Scientist: What surface does the binder cover? The target is a DUF2384 domain-containing protein from Gammaproteobacteria: MFMSENVSMEELNSLLEEFFGGDRELIEQWVTTNIPILGGHQPNQLFNSSEGRSRIIQILGEMKYGETA

The starting antibody Fv, with heavy (HC) and light (LC) chains each numbered sequentially, is: VH: QVQLLESGGKLVKPGGSLRLSCAASGFTLSRYSMIWIRQAPGKGLEWISYIDQFSGEKIYADSLMGRFTISRDNAKNSLYLQMNSLRTEDTAVYYCARYDPTLSSSGIPLFTIIHWGQGTLVTVSS VL: DIVMTQSPLSLPVTPGEPASISCRSSQSLLNSNGNNYLEWYLQKPGQSPQLLIYLASNRYSGVPDRFSGSGSGTDFTLKISRVEAEDAGVYYCMQSLQFPFTFGGGTKVEIK

Backbone model:
């Protein structure tokens, strides 16, 4: 789940829903927060490319389970 | 509106078995990692079991010595704790709890225990 | 297992006075992501525990600002700036860094 490549926008949205338990306010808060691991960028700034979406998925896996590939 | 309601706690004899239930309302249980925690009368809190929301991995406290099993039934939106070979030291109030996503002050998504049920009392005595 | 040690075990407090509760862990709770995986709970008489502070210093929603958490690594403190009657109960720290999650022994706050 957290090791995907070529991630579509639909797949990313599905994972965001699952990760945050369907809490849309929490999802919105997170994707618009400047976060240090992204060099101060917001997660939503990575939504426009498959590589960016894969990076988001990797970050979520790292936050829940610790370091992953 | 998130609610967790434990049931099934009662008096059982040593060596017996008991199944606790935790009914979830206001959320879909399968979307969250879930936890059992117990508290012996007049004592502190002890984490005893965890089930992961994604992998379904089950983790238990070593003190249980393999006697308990956590499970869930998504159709009933319920979490269970099957307790076997019960001992007097298993006497406790048993809480189910939800392992919630949250954000740190720096915006990092993290998990912690936020929502607890009311608890159900299990008494193991001759 | 990470051992959590709380002090004092019992803390009688006059209403309006400050209270301070210590929690010490046998290992650092500081993760490489910069956060300390330490929570504070209050269990009021006859109730289940309720979250006060997560990640050492973040107040949970609805928790009055008279509660504050501080500390890093192995030493953590919960402070109540002016204790109120409704604050009576047993306070627990818990580490959530690694399984098994472990709790301190509790600090019973009594209103004199």
């Amino acid at each position: 789940m957290f090791m995907s490549e070529n991630v579509s926008m639909e797949e990313l949205n599905s994972l965001l829903e699952e990760f945050f338990g369907g809490d849309r306010e929490l999802i919105e808060q997170w994707v618009t927060t400047n976060i240090p691991i992204l060099g101060g960028h917001q997660p939503n700034q990575l939504f426009n490319s498959s590589e960016g979406r894969s990076r988001i998925i990797q970050i979520l896996g790292e936050m829940k389970y610790g370091e992953t590939a | 509106q998130v609610q967790l309601l434990e049931s099934g706690g009662k008096l059982v004899k040593p060596g017996g078995s008991l199944r606790l239930s935790c009914a979830a309302s206001g959320f879909t249980l399968s979307r969250y990692s879930m936890i059992w925690i117990r508290q012996a009368p007049g004592k502190g809190l002890e984490w005893i079991s965890y089930i992961d929301q994604f992998s379904g991995e089950k983790i238990y406290a070593d003190s249980l010595m393999g006697r308990f099993t956590i499970s869930r039934d998504n159709a009933k939106n319920s979490l269970y704790l099957q307790m076997n070979s019960l001992r007097t030291e298993d006497t406790a109030v048993y809480y189910c709890a939800r392992y919630d996503p949250t954000l740190s002050s720096s915006g990092i998504p993290l998990f912690t225990i936020i929502h607890w049920g009311q608890g159900t009392l299990v008494t193991v005595s001759s | 297992d990470i051992v959590m040690t709380q002090s004092p075990l019992s803390l009688p407090v006059t209403p309006g006075e400050p209270a301070s509760i210590s929690c010490r862990s046998s290992q650092s709770l500081l993760n490489s992501n910069g956060n300390n995986y330490l929570e504070w709970y209050l269990q009021k008489p006859g109730q289940s525990p309720q979250l006060l502070i997560y990640l050492a210093s973040n107040r949970y929603s609805g928790v009055p600002d008279r509660f504050s958490g501080s500390g890093s690594g192995t030493d953590f403190t919960l402070k109540i700036s002016r204790v109120e009657a409704e604050d009576a109960g047993v306070y627990y720290c818990m580490q959530s860094l690694q399984f098994p999650f472990t709790f301190g022994g509790g600090t019973k706050v009594e209103i004199k």

Colleague: It covers a hydrophobic patch on the target's helices, formed by Phe19, Phe20, Leu26, Trp30 and Met63, plus loop residues Gly21, Lys64 and Tyr65. All structures and binding effects here come from a computer model, with nothing measured.

Scientist: What happens with HC leucine 103 to isoleucine and LC asparagine 35 to tyrosine?

Colleague: The predicted effect is negative. HC Leu103 rests against target Leu26, Gln29 and Trp30, while LC Asn35 has no consistent contact. The variant cannot be placed reliably, so neither mutation can be singled out.

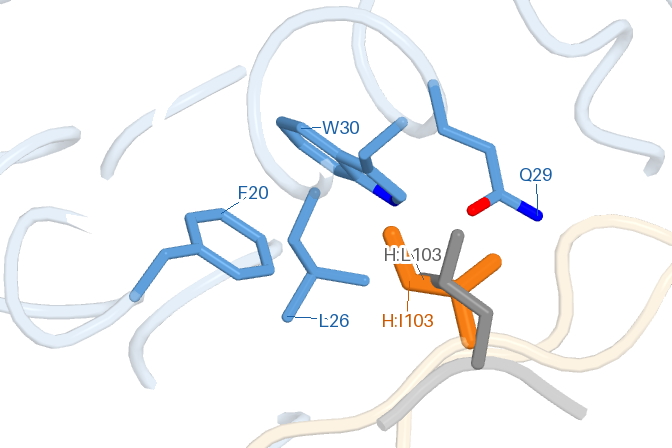
HC leucine 103 to isoleucine near target Phe20, Leu26, Gln29 and Trp30, with the old side chain gray, the new orange and the target blue. These views use one predicted model apiece and draw its polar contacts as dashes; the text follows the consensus of the predictions, so the two can differ.

Scientist: And HC phenylalanine 54 to methionine, tyrosine 99 to glycine and glycine 107 to glutamate?

Colleague: That is a poorer predicted binder. In the baseline, HC Phe54 contacts target Met1, Phe2, Glu18 and Phe19, HC Tyr99 grazes target Lys64, and the HC Gly107 backbone hydrogen-bonds to target Trp30. The new pose is uncertain, but losing two rings or constraining a flexible glycine could matter.

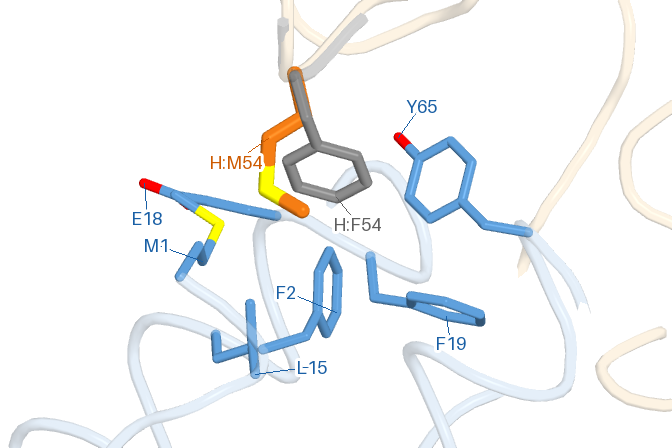
HC phenylalanine 54 to methionine, overlaid on the baseline pose near target Met1, Phe2, Glu18 and Phe19.

Scientist: What about HC phenylalanine 111 to isoleucine with LC phenylalanine 99 to glycine?

Colleague: It is predicted to bind worse. HC Phe111 lies against target Phe19 and Lys64, whereas LC Phe99 makes no lasting contact. No dependable pose emerges to show which loss counts.

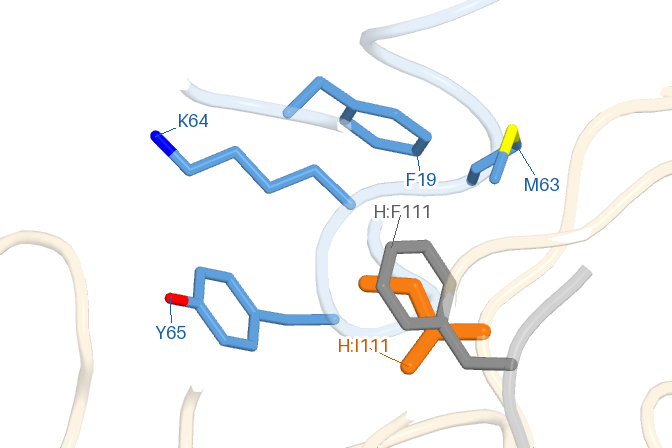
HC phenylalanine 111 to isoleucine beside target Phe19, Met63, Lys64 and Tyr65.

Scientist: Suppose we pair HC leucine 103 to isoleucine with HC phenylalanine 111 to isoleucine.

Colleague: The pair is less likely to bind, by the model. Both alter the third HC loop, where it meets target Trp30 and Phe19 respectively. Isoleucine branches close to the backbone and may fit differently, though the new contacts are unresolved.

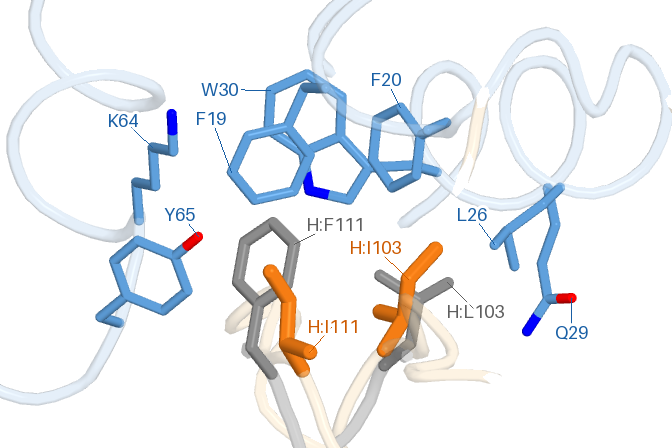
HC leucine 103 and phenylalanine 111, each to isoleucine, near target Phe19, Leu26, Trp30 and Lys64.

Scientist: How about HC tyrosine 50 to arginine and glutamine 53 to glycine?

Colleague: The predicted effect is negative. HC Gln53 hydrogen-bonds to target Lys64 and the Glu18 backbone, and HC Tyr50 brushes that lysine. Glycine lacks Gln53's polar side chain, and arginine might repel the lysine, but there is no trustworthy pose to check.

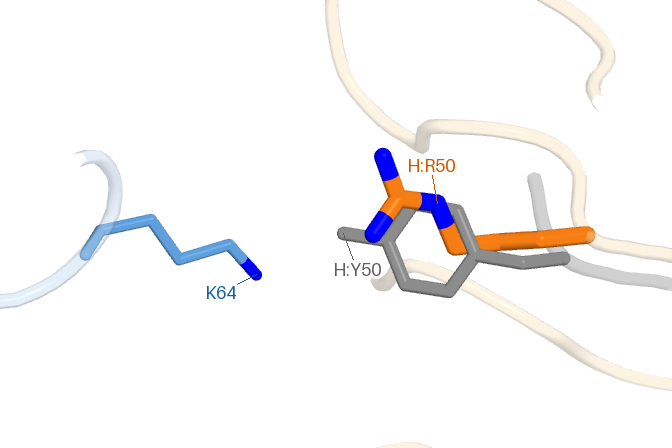
HC tyrosine 50 to arginine, overlaid on the baseline pose near target Lys64.

Scientist: And HC phenylalanine 111 to isoleucine alone?

Colleague: It is a poorer predicted binder, again without a settled pose. This isolates the mutation and suggests that target Phe19 and the aliphatic stretch of Lys64 prefer a broad ring to a shorter, branched side chain.

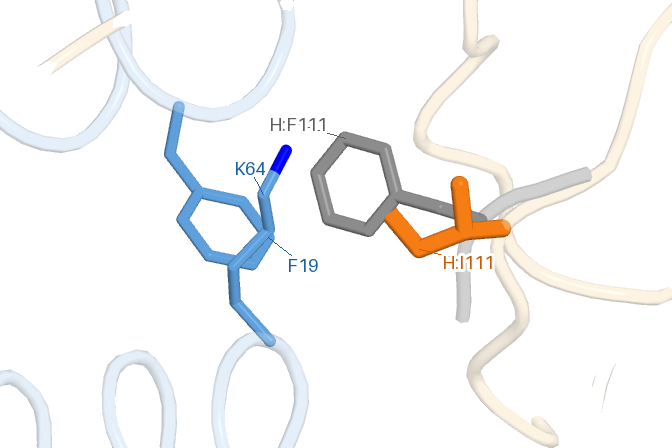
HC phenylalanine 111 to isoleucine, overlaid on the baseline pose near target Phe19 and Lys64.

Scientist: What does HC leucine 103 to isoleucine do alongside HC serine 106 to aspartate?

Colleague: This design is predicted to bind better and becomes the baseline. HC Ile103 keeps the contacts with target Leu26, Gln29 and Trp30, and HC Asp106, like the serine, only skims target Asn34, Ile35 and Pro36. HC Pro109 gains target Leu60, and HC Phe54 trades target Met1 for Lys64, which loses its hydrogen bonds to HC Ser33 and Gln53. Neither mutation earns individual credit, but isoleucine is evidently tolerated here.

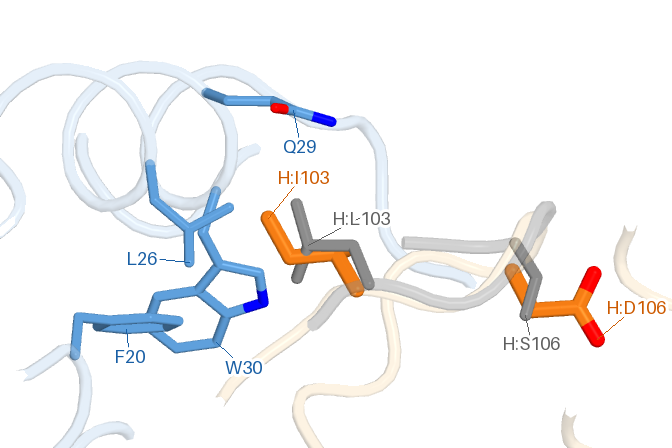
HC leucine 103 to isoleucine and serine 106 to aspartate, with target Phe20, Leu26, Gln29 and Trp30.

Scientist: What about LC tyrosine 37 to threonine?

Colleague: That is less likely to bind, by the model. LC Tyr37 has no stable target contact and the variant's placement is unclear, so contacts don't explain it. The ring may support neighbouring loops.

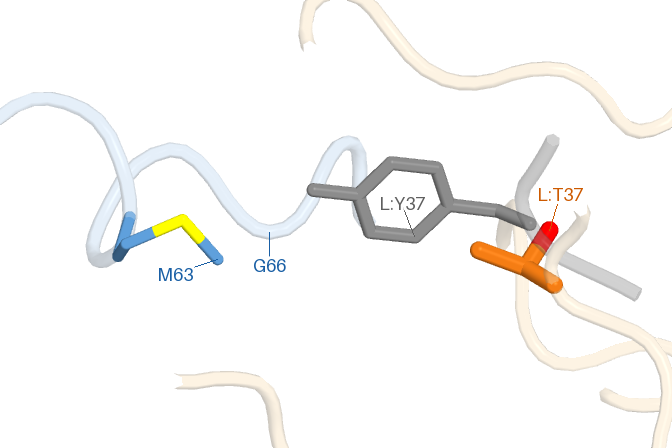
LC tyrosine 37 to threonine near target Met63 and Gly66.

Scientist: And HC isoleucine 108 to leucine?

Colleague: The predicted effect is strongly positive, and this step sets the new baseline. Both side chains touch target Met63, so there is no new partner to account for it. Moving the branch away from the backbone may give a snugger fit against the methionine.

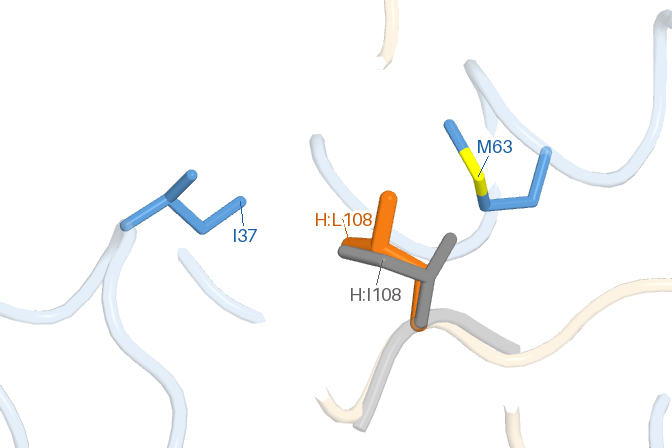
HC isoleucine 108 to leucine beside target Ile37 and Met63.

Scientist: How do HC glycine 107 to proline, HC phenylalanine 111 to leucine and LC leucine 97 to tyrosine fare?

Colleague: They make a far poorer predicted binder, with no credible pose. Proline could distort the backbone that bonds to target Trp30, and leucine removes the ring against target Phe19. LC Leu97 has no regular contact to lose. Their separate effects are unknown.

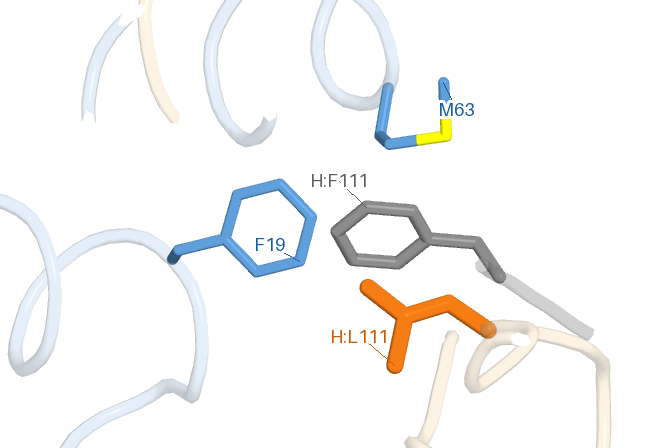
HC phenylalanine 111 to leucine, overlaid on the baseline pose near target Phe19 and Met63.

Scientist: What about HC leucine 110 to phenylalanine?

Colleague: It is predicted to bind much worse. The leucine sits against target Met63, but the phenylalanine hardly reaches it. Target Lys64 gains a salt bridge with HC Asp52 and contact with HC Phe111, apparently without compensating. The rigid ring probably fits this spot badly.

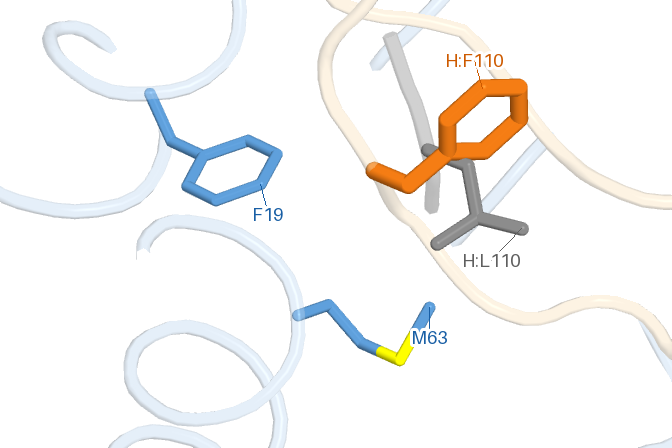
HC leucine 110 to phenylalanine near target Phe19 and Met63.

Scientist: And LC asparagine 35 to tyrosine alone?

Colleague: The design is far less likely to bind, by the model. Neither residue keeps contact with the target, and the only gain is LC Tyr37 meeting target Gly66, which leaves the drop unexplained. This mutation may also account for the first step's result.

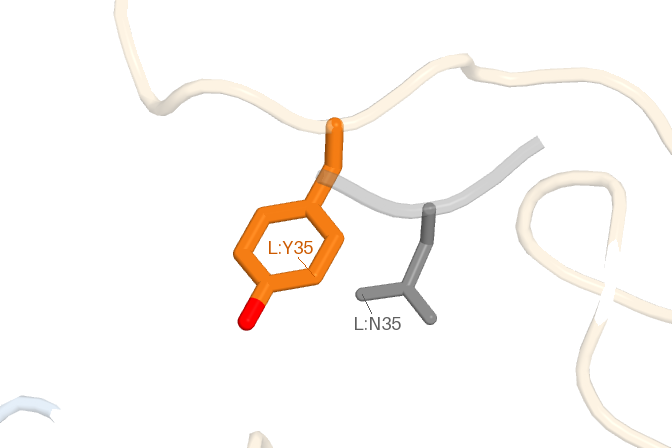
LC asparagine 35 to tyrosine, with no target residue close enough to show.

Scientist: What happens with HC tyrosine 32 to leucine, LC asparagine 31 to arginine and LC phenylalanine 99 to glycine?

Colleague: This is a better predicted binder, and all three enter the baseline. The pose shifts. HC Leu32 still touches target Gly21 but loses the tyrosine's hydrogen bond. Where LC Asn31 only grazed target Gly66, arginine hydrogen-bonds to the backbone of target Glu62 and Lys64. LC Gly99 forms backbone bonds with target Gly66 and Thr68, perhaps because removing the ring allows a closer approach. HC Ser33 and Tyr50 gain hydrogen bonds to target Tyr65, while HC Phe54 leaves target Phe19. The credit belongs to the combination.

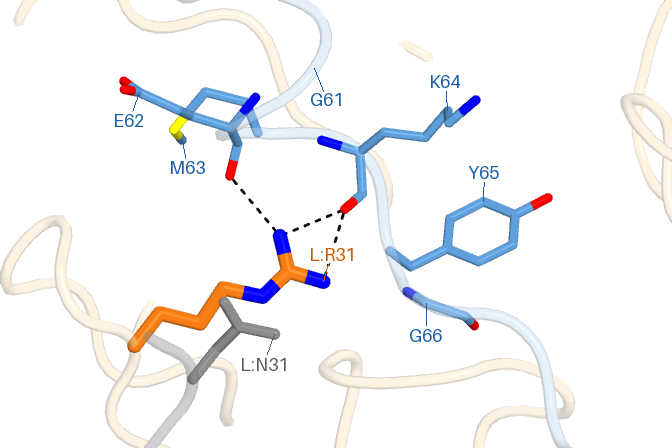
LC asparagine 31 to arginine near target Glu62, Lys64 and Gly66, with the old binder overlaid on the new pose.

Scientist: And HC arginine 31 to leucine, LC leucine 55 to valine and LC phenylalanine 101 to lysine?

Colleague: The predicted effect is negative. HC Leu31 cannot keep the arginine's salt bridge to target Glu17, and LC Val55 loses a faint contact with target Met63. LC Lys101 bonds to the target Glu67 backbone in place of the ring's contact with target Tyr65, which also loses hydrogen bonds from HC Ser33, Tyr50 and Asp52. These losses plausibly outweigh the contacts gained.

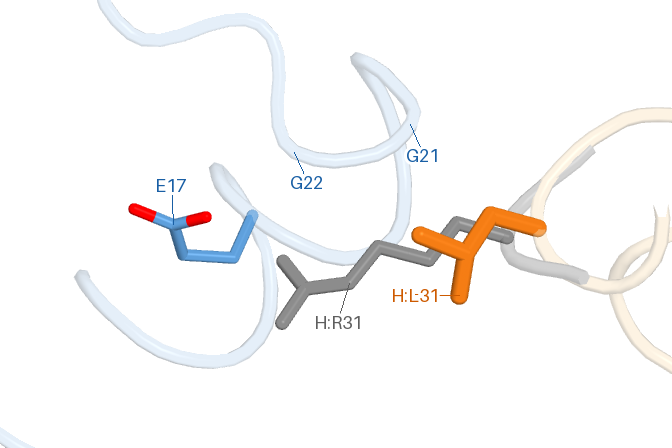
HC arginine 31 to leucine near target Glu17, Gly21 and Gly22.

Scientist: What about LC tyrosine 37 to phenylalanine with LC serine 96 to aspartate?

Colleague: The predicted effect is about neutral, so the baseline stays. LC Phe37 exchanges a hydrogen bond to the target Glu62 backbone for packing against target Met63 and Tyr65. LC Asp96 engages that tyrosine more than serine does and takes over LC Gly99's backbone bond to target Gly66. Gains and losses seem to cancel.

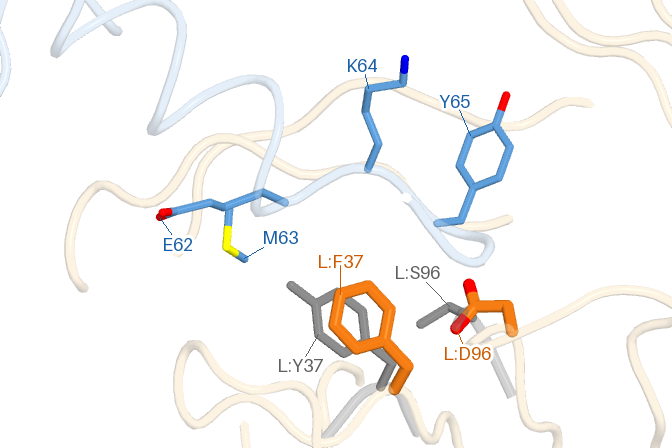
LC tyrosine 37 to phenylalanine and serine 96 to aspartate near target Glu62, Met63, Lys64 and Tyr65.

Scientist: Which design comes out best?

Colleague: The one carrying HC Leu32, Ile103, Asp106 and Leu108 with LC Arg31 and Gly99. It is predicted to bind far better than the start, with moderate confidence in its interface: VH: QVQLLESGGKLVKPGGSLRLSCAASGFTLSRLSMIWIRQAPGKGLEWISYIDQFSGEKIYADSLMGRFTISRDNAKNSLYLQMNSLRTEDTAVYYCARYDPTISSDGLPLFTIIHWGQGTLVTVSS VL: DIVMTQSPLSLPVTPGEPASISCRSSQSLLRSNGNNYLEWYLQKPGQSPQLLIYLASNRYSGVPDRFSGSGSGTDFTLKISRVEAEDAGVYYCMQSLQGPFTFGGGTKVEIK

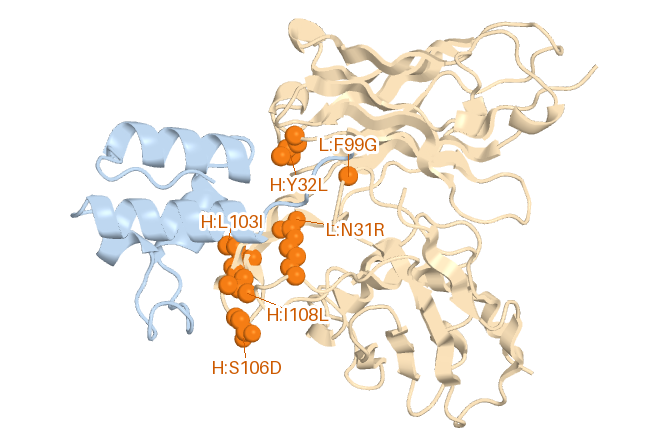
The final complex, with the target pale blue, the binder pale orange and side chains differing from the start as orange spheres.

Scientist: So what does this target want from a binder?

Colleague: The predictions favor a closely fitted, nonpolar third HC loop over the target's hydrophobic patch: Pro101 and Pro109, an aliphatic residue at 103, leucine at 108 and 110, and phenylalanine at 111, with Gly107 bonding to target Trp30.

At the edges, with evidence from combined mutations only, they favor HC Arg31 opposite target Glu17, LC Arg31 and Gly99 along the target backbone from Glu62 to Thr68, and HC Ser33, Tyr50 and Asp52 with LC Phe101 around target Tyr65.

They disfavor isoleucine at HC 111, phenylalanine at HC 110, tyrosine at LC 35 and threonine at LC 37, where an aromatic ring appears preferable. Side-chain shape seems to matter as much as hydrophobicity, even at positions that scarcely meet the target.